Engineer: The target is the bacterial toxin YdaT domain-containing protein: MQPLTYQQTSGFSPTAVINRSQTKQAPGHEKIRDAVRAWSAADNQDVVAALIVNEYREQGGGTIDFPDDVSRARQKLFRFLDNKFDSEKYRNNVRELTPAILAVLPLDYRGHLVEQDSFMARLAEMEKELSEAKQAVILNAPRHQKLKEMSEGIVSMFRVDPDLAGPLMAMVTTMLGAI

The starting minibinder is: GPSPAEKKRRKELKKELAEELAPAGVEVAQEQGVDVTVDDVRGMLLYLANGGSGDDDDDISEEDKAKYRKFIKKNPQIAASIGILYLFAVLAAL

This is the structural model for those sequences.
């Protein structure tokens, strides 16, 4: 279980106070690995490693001693990320590197850092399902198809905020009984 | 409140719409990987139509009521979706 976000130490940073009413745990090792791997596949592993190691050093470093040679630093970084032998030491190293990785990771690859059923993924699925329901209505599909697509659209909305299903179920039950 | 005759009409309407909507509810549940029958969904909808409580006047056995409560607790999003559509269908038919 990861602590909440880091505290800003710079005296001039305009960064807004991080409001994390929804606790944001640090991404897991595998999510970090996948994001960096996707980034390096679209770019260059040496460039990616150099950016991460430079930021790690700018943030004050830690227990990891990266060589000055970019190729050696890259090999070391990706050895920790891949963690082929499931080492706790390598997990700790990636945890230590995570603030630097998050600071330099391009926006295009941050999707890897969220759970598959994360808020953004659930919103994307909702848009898809609601579009299908809308098309059934606009195209005057057969009645049973419209009912099916509308119900699936409603299910997709509950996936975005699942905690509301119980209270809404109770409301529906009460209203039906009152009719 | 509604008259006794109107209450009887609404009860018949709820029954008719539960039968009409149950097949769609099965398709939605099956797409979500939940195995249910048409009779299960129709019975669940009639259970909701009675306010989700056991009245001696209904034909729903205590075994079936327990089954429906368990389904709703386990699958609240599916149950709520089908229940909401059923509610709107009933209101539209009034």
């Amino acid at each position: 279980m990861q602590p909440l976000t880091y505290q800003q130490t710079s005296g001039f940073s305009p960064t807004a106070v991080i409001n994390r009413s929804q606790t944001k745990q640090a991404p897991g090792h595998e999510k970090i690995r996948d994001a960096v791997r996707a980034w390096s596949a679209a770019d260059n592993q040496d460039v990616v490693a150099a950016l991460i190691v430079n930021e790690y050093r700018e943030q004050g470093g830690g227990t990891i001693d990266f060589p000055d040679d970019v190729s050696r630093a890259r090999q070391k970084l990706f050895r920790f990320l891949d963690n082929k032998f499931d080492s706790e030491k390598y997990r700790n190293n990636v945890r230590e590197l995570t603030p630097a990785i998050l600071a330099v990771l391009p926006l295009d690859y941050r999707g890897h850092l969220v759970e598959q059923d994360s808020f953004m993924a659930r919103l994307a699925e909702m848009e898809k399902e609601l579009s299908e329901a809308k098309q059934a209505v606009i195209l005057n599909a057969p009645r049973h198809q419209k009912l099916k697509e509308m119900s699936e659209g409603i299910v997709s909305m509950f996936r975005v905020d699942p905690d509301l299903a119980g209270p809404l179920m109770a409301m529906v039950t009460t209203m039906l009984g009152a009719i | 409140g509604p008259s006794p005759a109107e209450k009887k009409r609404r009860k018949e309407l709820k029954k008719e719409l539960a039968e009409e909507l149950a097949p769609a509810g099965v398709e939605v549940a099956q797409e979500q990987g939940v195995d249910v029958t048409v009779d299960d969904v129709r019975g669940m909808l009639l259970y909701l139509a009675n306010g989700g409580s056991g009245d001696d006047d209904d034909d729903i056995s205590e075994e079936d009521k327990a089954k429906y409560r368990k389904f709703i607790k386990k699958n609240p999003q599916i149950a709520a979706s089908i229940g909401i559509l059923y509610l709107f269908a009933v209101l539209a038919a009034l």

Analyst: All structures and binding changes here are computed predictions, not measurements.

Engineer: In the binder, Lys14 hydrogen-bonds to the backbone of target Leu176 and Ile179, while Ala80 rests on target Phe158 and Met169. Would binding be better or worse after Lys14→Phe and Ala80→Trp?

Analyst: Worse, by prediction, with no reliable placement on the target. Phenylalanine cannot make lysine's hydrogen bonds, and tryptophan may crowd alanine's space. Either could be responsible.

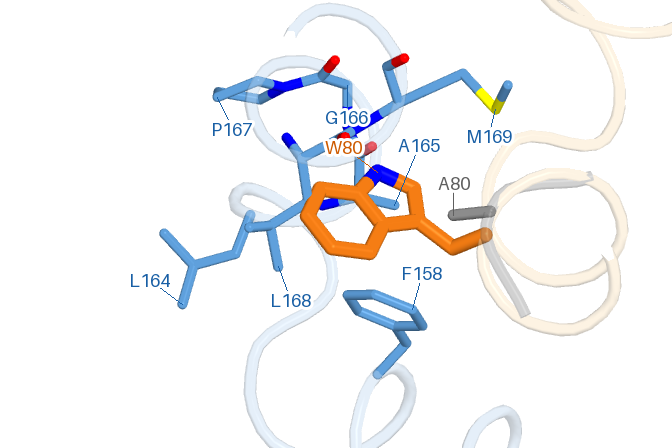
Ala80→Trp is overlaid on the earlier pose near target Phe158 and Met169, with the old side chain gray, the new one orange and target residues blue. Dashes in these pictures mark polar contacts in a single prediction; the text counts only contacts that most of the models share.

Engineer: Binder Gln77 touches target Phe158 and Ala165, and Gly83 grazes target Val172 and Leu176. Is Gln77→Gly with Gly83→Met better, worse or a tie?

Analyst: Predicted worse, and the binding arrangement is uncertain. Glycine may cost packing and helix stability, or methionine may not fit.

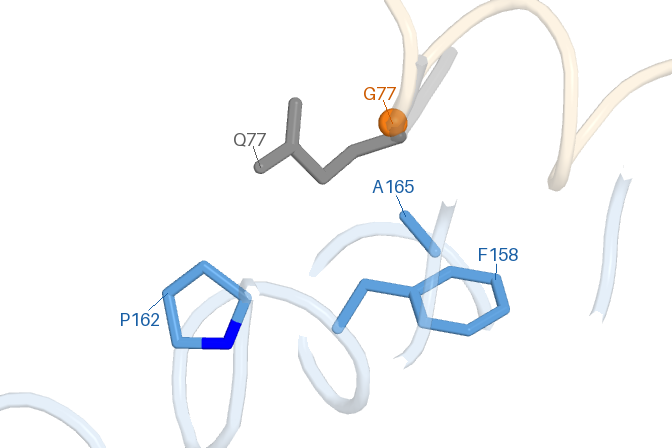
Gln77→Gly is overlaid on the earlier pose beside target Phe158, Pro162 and Ala165.

Engineer: Binder Pro23 has no consistent target contact, and Ala49 just reaches target Leu176 and Gly177. Where does Pro23→Leu with Ala49→Gly stand against the starting baseline?

Analyst: Ahead in the predictions, so both changes enter the baseline. Leu23 brushes target His144, Gly49 keeps the same faint contacts, and binder Glu20 gains packing against target Leu147. Removing proline may steady the first helix, though neither change is tested alone.

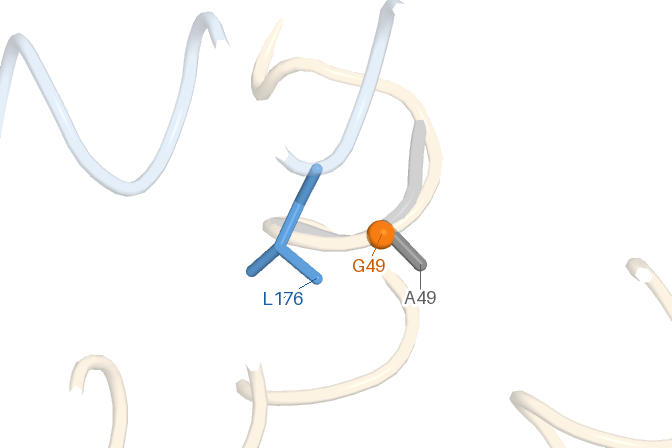
Ala49→Gly is shown beside target Leu176.

Engineer: Binder Leu48, in the second helix, lies against target Met169 and Thr173. Would Leu48→Gly hold the target more firmly?

Analyst: No, less firmly, the prediction suggests, and no dependable pose emerges. Losing the side chain probably removes useful hydrophobic packing.

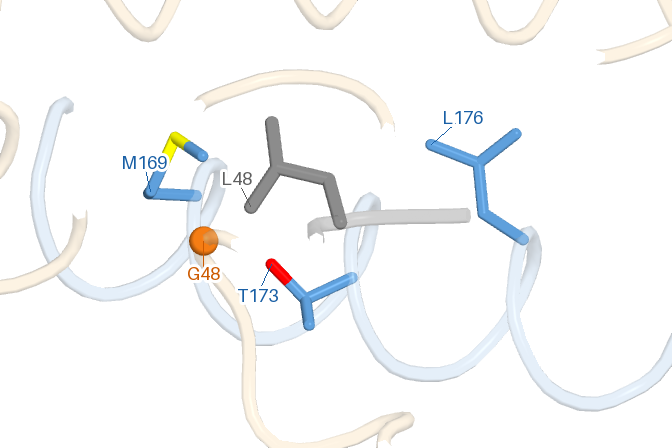
Leu48→Gly is overlaid on the earlier pose near target Met169, Thr173 and Leu176.

Engineer: Binder Val28 sits against target Lys148 and Glu152, and Ala79 skims target Met169. Is the mutant with Val28→Arg and Ala79→Asp a weaker or stronger partner?

Analyst: Much weaker, as modelled, with no trustworthy pose. Arginine may be too large or be repelled by target Lys148, and aspartate puts a charge near a greasy surface. Their effects cannot be separated.

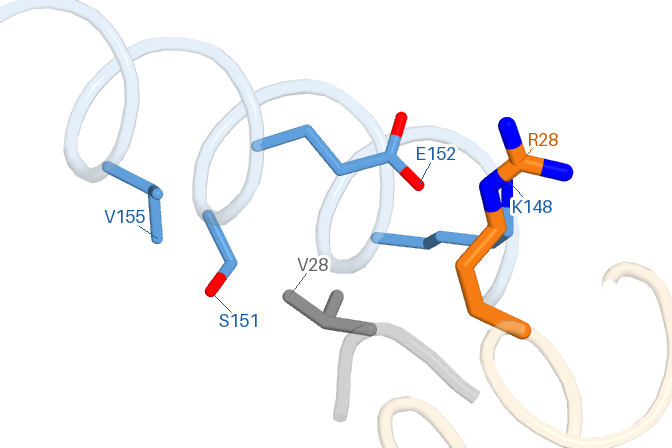
Val28→Arg is overlaid on the earlier pose near target Lys148 and Glu152.

Engineer: Binder Lys14 leans on target Ile179 besides making its backbone hydrogen bonds. Would binding be better or worse after Lys14→Ile alone?

Analyst: Far worse, by prediction, and the placement is unresolved. As with phenylalanine, a hydrophobic side chain apparently cannot replace the amino group that holds the end of the target chain.

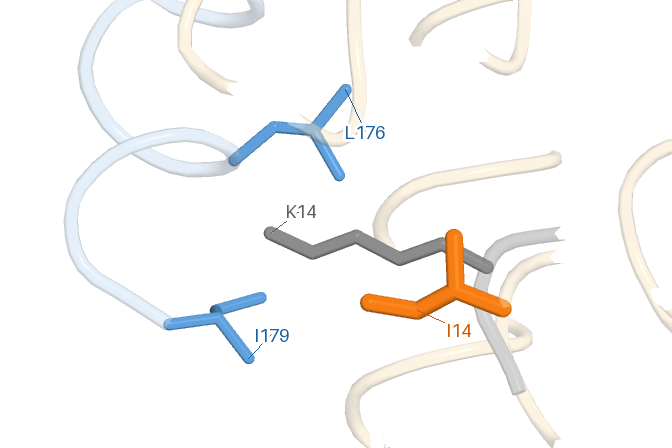
Lys14→Ile is shown with target Leu176 and Ile179.

Engineer: Binder Glu20 forms a salt bridge with target Arg143 and touches target Leu147, while binder Leu48 meets target Met169 and Thr173. Is Glu20→Met with Leu48→Val better, worse or a tie?

Analyst: Predicted far worse, without a pose reliable enough to read. Methionine cannot keep the salt bridge, and valine has less reach than leucine. Both losses may contribute.

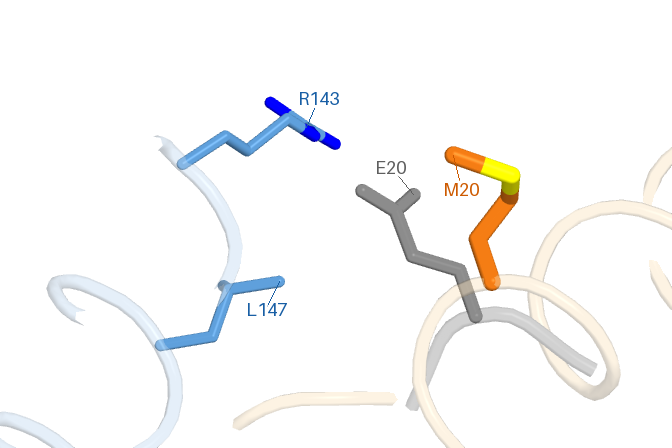
Glu20→Met is overlaid on the earlier pose beside target Arg143 and Leu147.

Engineer: In the binder's fourth helix, Gln77 now rests on target Phe158, and Ile82 grazes target Ser151. Where does Gln77→Ile with Ile82→Leu stand?

Analyst: Ahead of the baseline, as computed, and both changes carry forward. Ile77 contacts target Val155, Phe158 and Arg159. Binder Ser81 moves its hydrogen bond from the backbone of target Ser151 to that of Val155, and binder Leu85 gains target Leu147, though contacts with target His144 and Thr173 drop away. Isoleucine plausibly suits this largely hydrophobic patch, but the credit belongs to the pair.

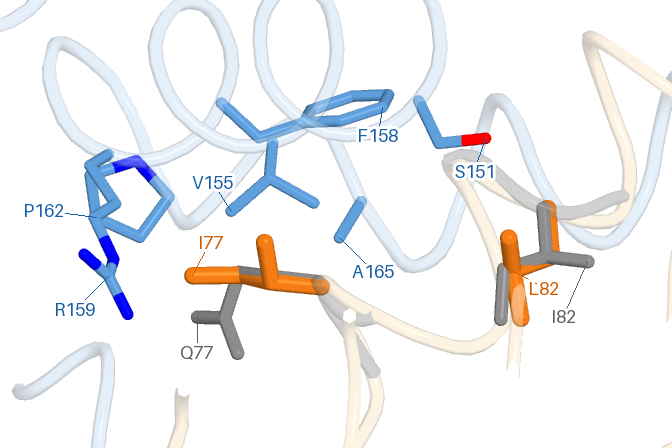
Gln77→Ile and Ile82→Leu appear near target Ser151, Val155, Phe158 and Arg159, with the old binder overlaid on the new pose.

Engineer: Binder Val28 still sits against target Lys148 and Glu152. Would Val28→Trp give a firmer hold?

Analyst: No, a far looser one is predicted, with no settled placement. Together with the arginine mutant, this suggests there is little room here.

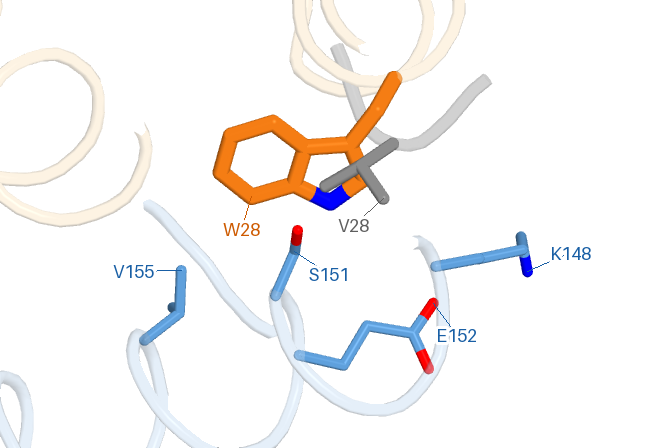
Val28→Trp is shown near target Lys148, Ser151, Glu152 and Val155.

Engineer: Binder Pro76 makes only glancing contact with target Ala165. Does Pro76→Leu make a weaker or stronger partner?

Analyst: Much stronger, by prediction, and it becomes the baseline. Leu76 settles against target Ala165 and Met169. Binder Leu94 gains target Ile179, while binder Ala80 loses target Ala165. Leucine likely covers more nonpolar surface and may regularize the fourth helix.

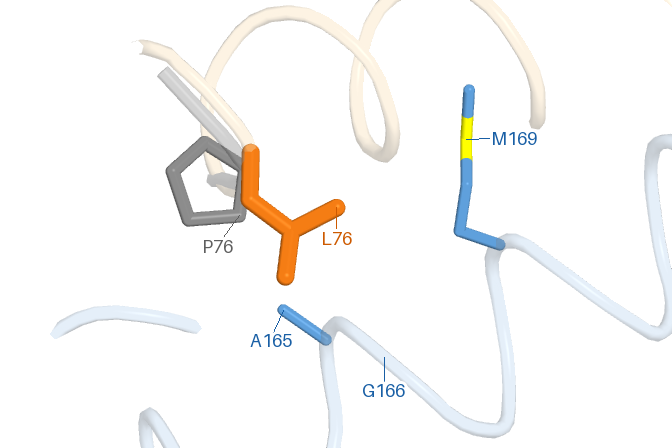
Pro76→Leu is shown with target Ala165, Gly166 and Met169.

Engineer: Binder Ile84 nestles among target Ile154, Phe158 and Val172. Would binding be better or worse after Ile84→Leu?

Analyst: Neither, it is expected to be similar, so isoleucine stays. Leu84 keeps only target Val172, while binder Ala80 regains target Ala165, perhaps offsetting the loss.

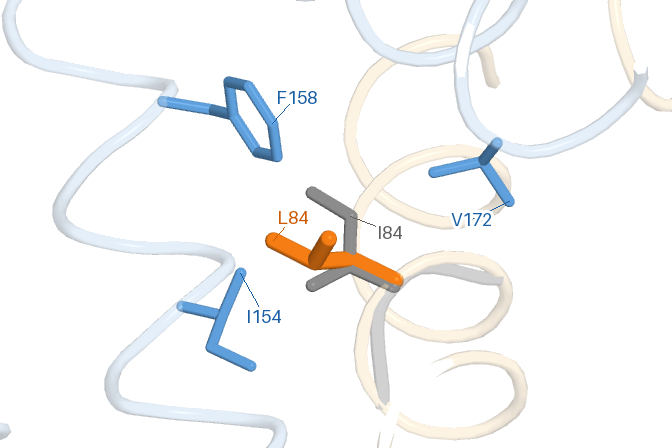
Ile84→Leu is shown with target Ile154, Phe158 and Val172.

Engineer: Binder Leu82 only brushes target Ser151. Is Leu82→Tyr better, worse or a tie?

Analyst: Predicted far worse. Tyr82 has no consistent target contact, and binder Leu94 loses target Ile179. That hardly explains so large a drop, but the ring may disturb the binder's own packing.

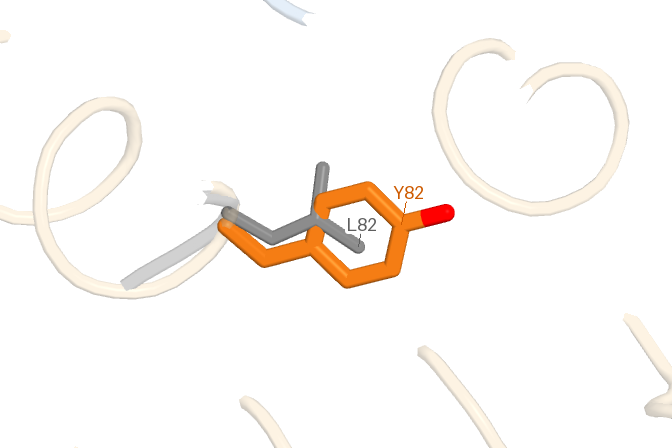
Leu82→Tyr appears with the old binder overlaid on the new pose and no target residue near enough to draw.

Engineer: With that same light contact to target Ser151 as the starting point, where does Leu82→Thr stand?

Analyst: Far behind the baseline in the predictions. Thr82 still grazes that serine, but the pose shifts. Binder Ala24 loses target Lys148, and binder Ser81 loses its packing and hydrogen bond with target Val155. Position 82 may need a leucine-sized aliphatic side chain to support the interface indirectly.

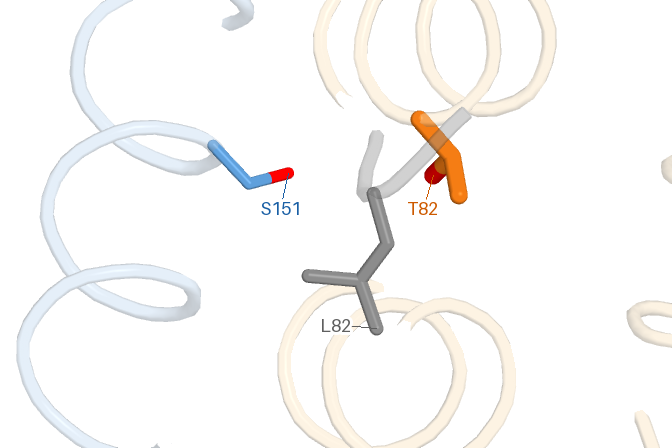
Leu82→Thr is shown beside target Ser151.

Engineer: Binder Leu76 covers target Ala165 and Met169. Would Leu76→Phe hold on more firmly?

Analyst: No, less firmly, as modelled. Phe76 keeps both and adds target Gly166, and other contacts form with target Arg159, Leu168 and Leu176. However, binder Ile72 loses target Met169, and binder Ile84 loses target Ile154. The ring may displace better-fitting neighbors, so added contacts need not help.

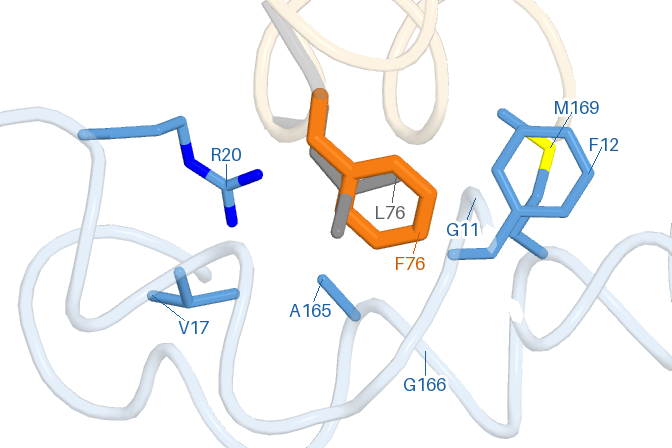
Leu76→Phe appears near target Ala165, Gly166 and Met169, with the old binder overlaid on the new pose.

Engineer: Binder Ser81 touches target Ile154 and Val155, hydrogen-bonding to the latter's backbone, and Tyr86 rests on target Leu176. Is the mutant with Ser81→Glu and Tyr86→Leu weaker or stronger?

Analyst: Weaker, by prediction. Glu81 hydrogen-bonds to target Ser151 instead and lies against target Ile154, Val155 and Phe158, while Leu86 keeps target Leu176. Binder Glu27 and Leu94 lose target Lys148 and Ile179, respectively. A charge among hydrophobic residues may be costly, though losing tyrosine could also matter.

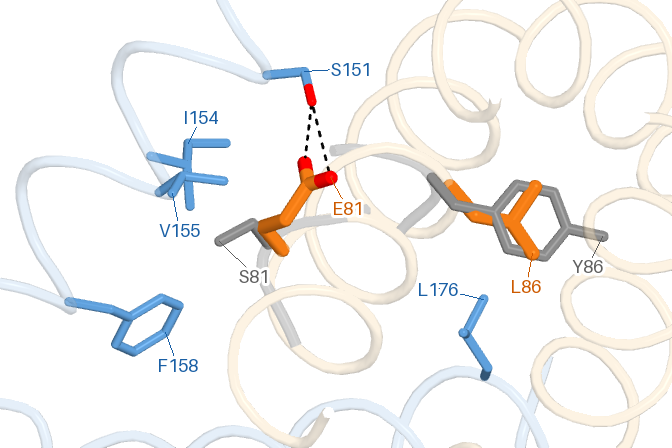
Ser81→Glu and Tyr86→Leu are shown with target Ser151, Ile154, Val155, Phe158 and Leu176.

Engineer: Binder Leu48 now leans on target Met169. Would binding be better or worse after Leu48→His?

Analyst: Far worse, as computed, with no credible pose. A polar ring probably suits methionine poorly. The glycine and valine mutants also fit a need for leucine's reach and greasiness.

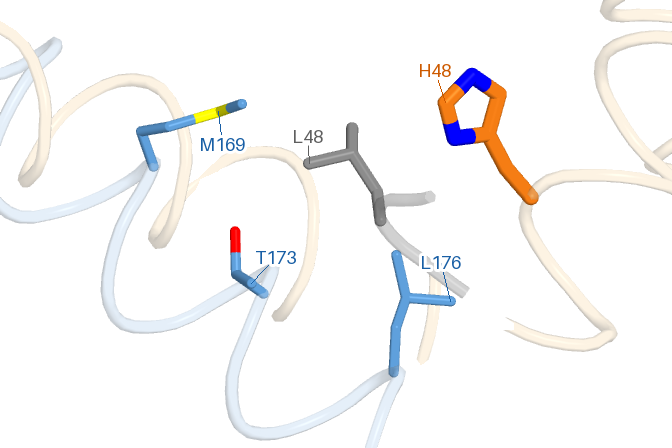
Leu48→His is overlaid on the earlier pose near target Met169, Thr173 and Leu176.

Engineer: Binder Ala89 makes no lasting contact with the target. Is Ala89→Leu better, worse or a tie?

Analyst: Predicted better, and it joins the baseline. Leu89 reaches target Leu147, probably extending the hydrophobic cover that binder Ala24 and Leu85 provide.

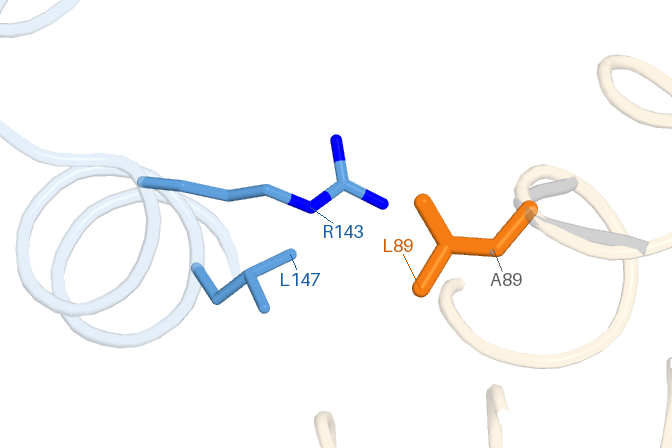
Ala89→Leu is shown with target Arg143 and Leu147.

Engineer: Binder Ser81 now touches target Ile154, Val155 and Phe158 and retains its hydrogen bond. Where does Ser81→Ala stand?

Analyst: Level with the baseline in the predictions, so serine stays. Ala81 keeps target Ile154 and Val155 but loses the hydrogen bond and the contact with Phe158. Given the glutamate mutant, being small and uncharged may matter more than that bond.

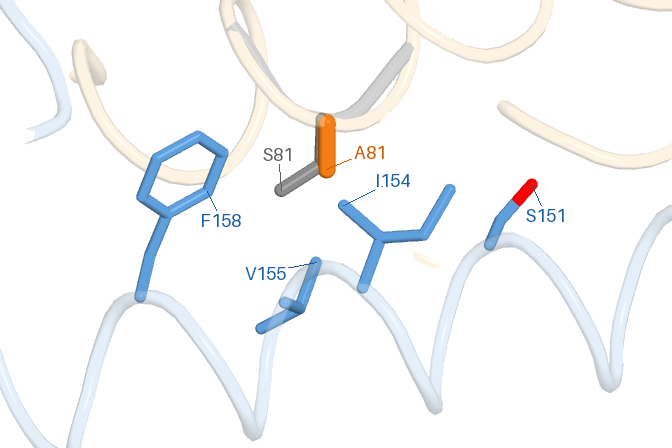
Ser81→Ala is shown near target Ile154, Val155 and Phe158.

Engineer: Which design is best overall?

Analyst: The one carrying Pro23→Leu, Ala49→Gly, Pro76→Leu, Gln77→Ile, Ile82→Leu and Ala89→Leu. It is predicted to bind far better than the start, with a confidently modelled interface.

Its sequence is: GPSPAEKKRRKELKKELAEELALAGVEVAQEQGVDVTVDDVRGMLLYLGNGGSGDDDDDISEEDKAKYRKFIKKNLIIAASLGILYLFLVLAAL

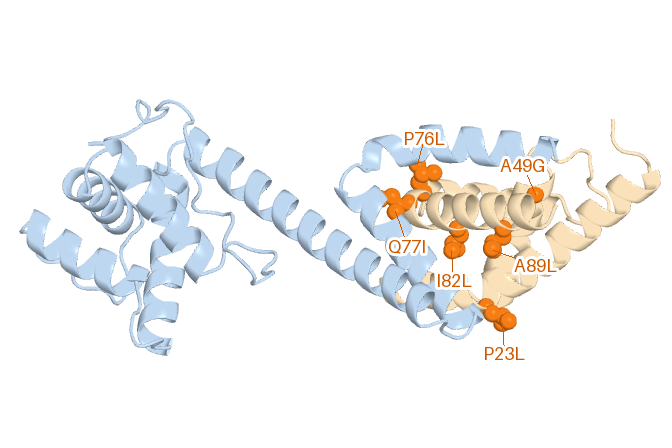
The whole final complex has the target in pale blue, the binder in pale orange and the changed side chains as orange spheres.

Engineer: What does this target want from a binder?

Analyst: The predictions favor a long hydrophobic face on the binder's fourth helix. Leu76, Ile77, Ala80 and Ile84 cover the target around Phe158, Ala165 and Met169. Binder Leu85 and Leu89 cover target Leu147, while binder Tyr86, Leu87, Val90 and Leu91 meet the target's end around Leu176 and Ile179. Leucines at 76 and 89 are the gains shown individually. Position 84 accepts isoleucine or leucine, and 81 serine or alanine.

Around that face, they favor keeping binder Lys14 for its hydrogen bonds to the target backbone, compact Val28, and leucines at 48 and 82. The salt bridge from binder Glu20 to target Arg143 may help, though it is never tested alone. They disfavor hydrophobic replacements at 14, bulk at 28, glycine or histidine at 48, phenylalanine at 76, tyrosine or threonine at 82 and, less certainly, a charge at 81.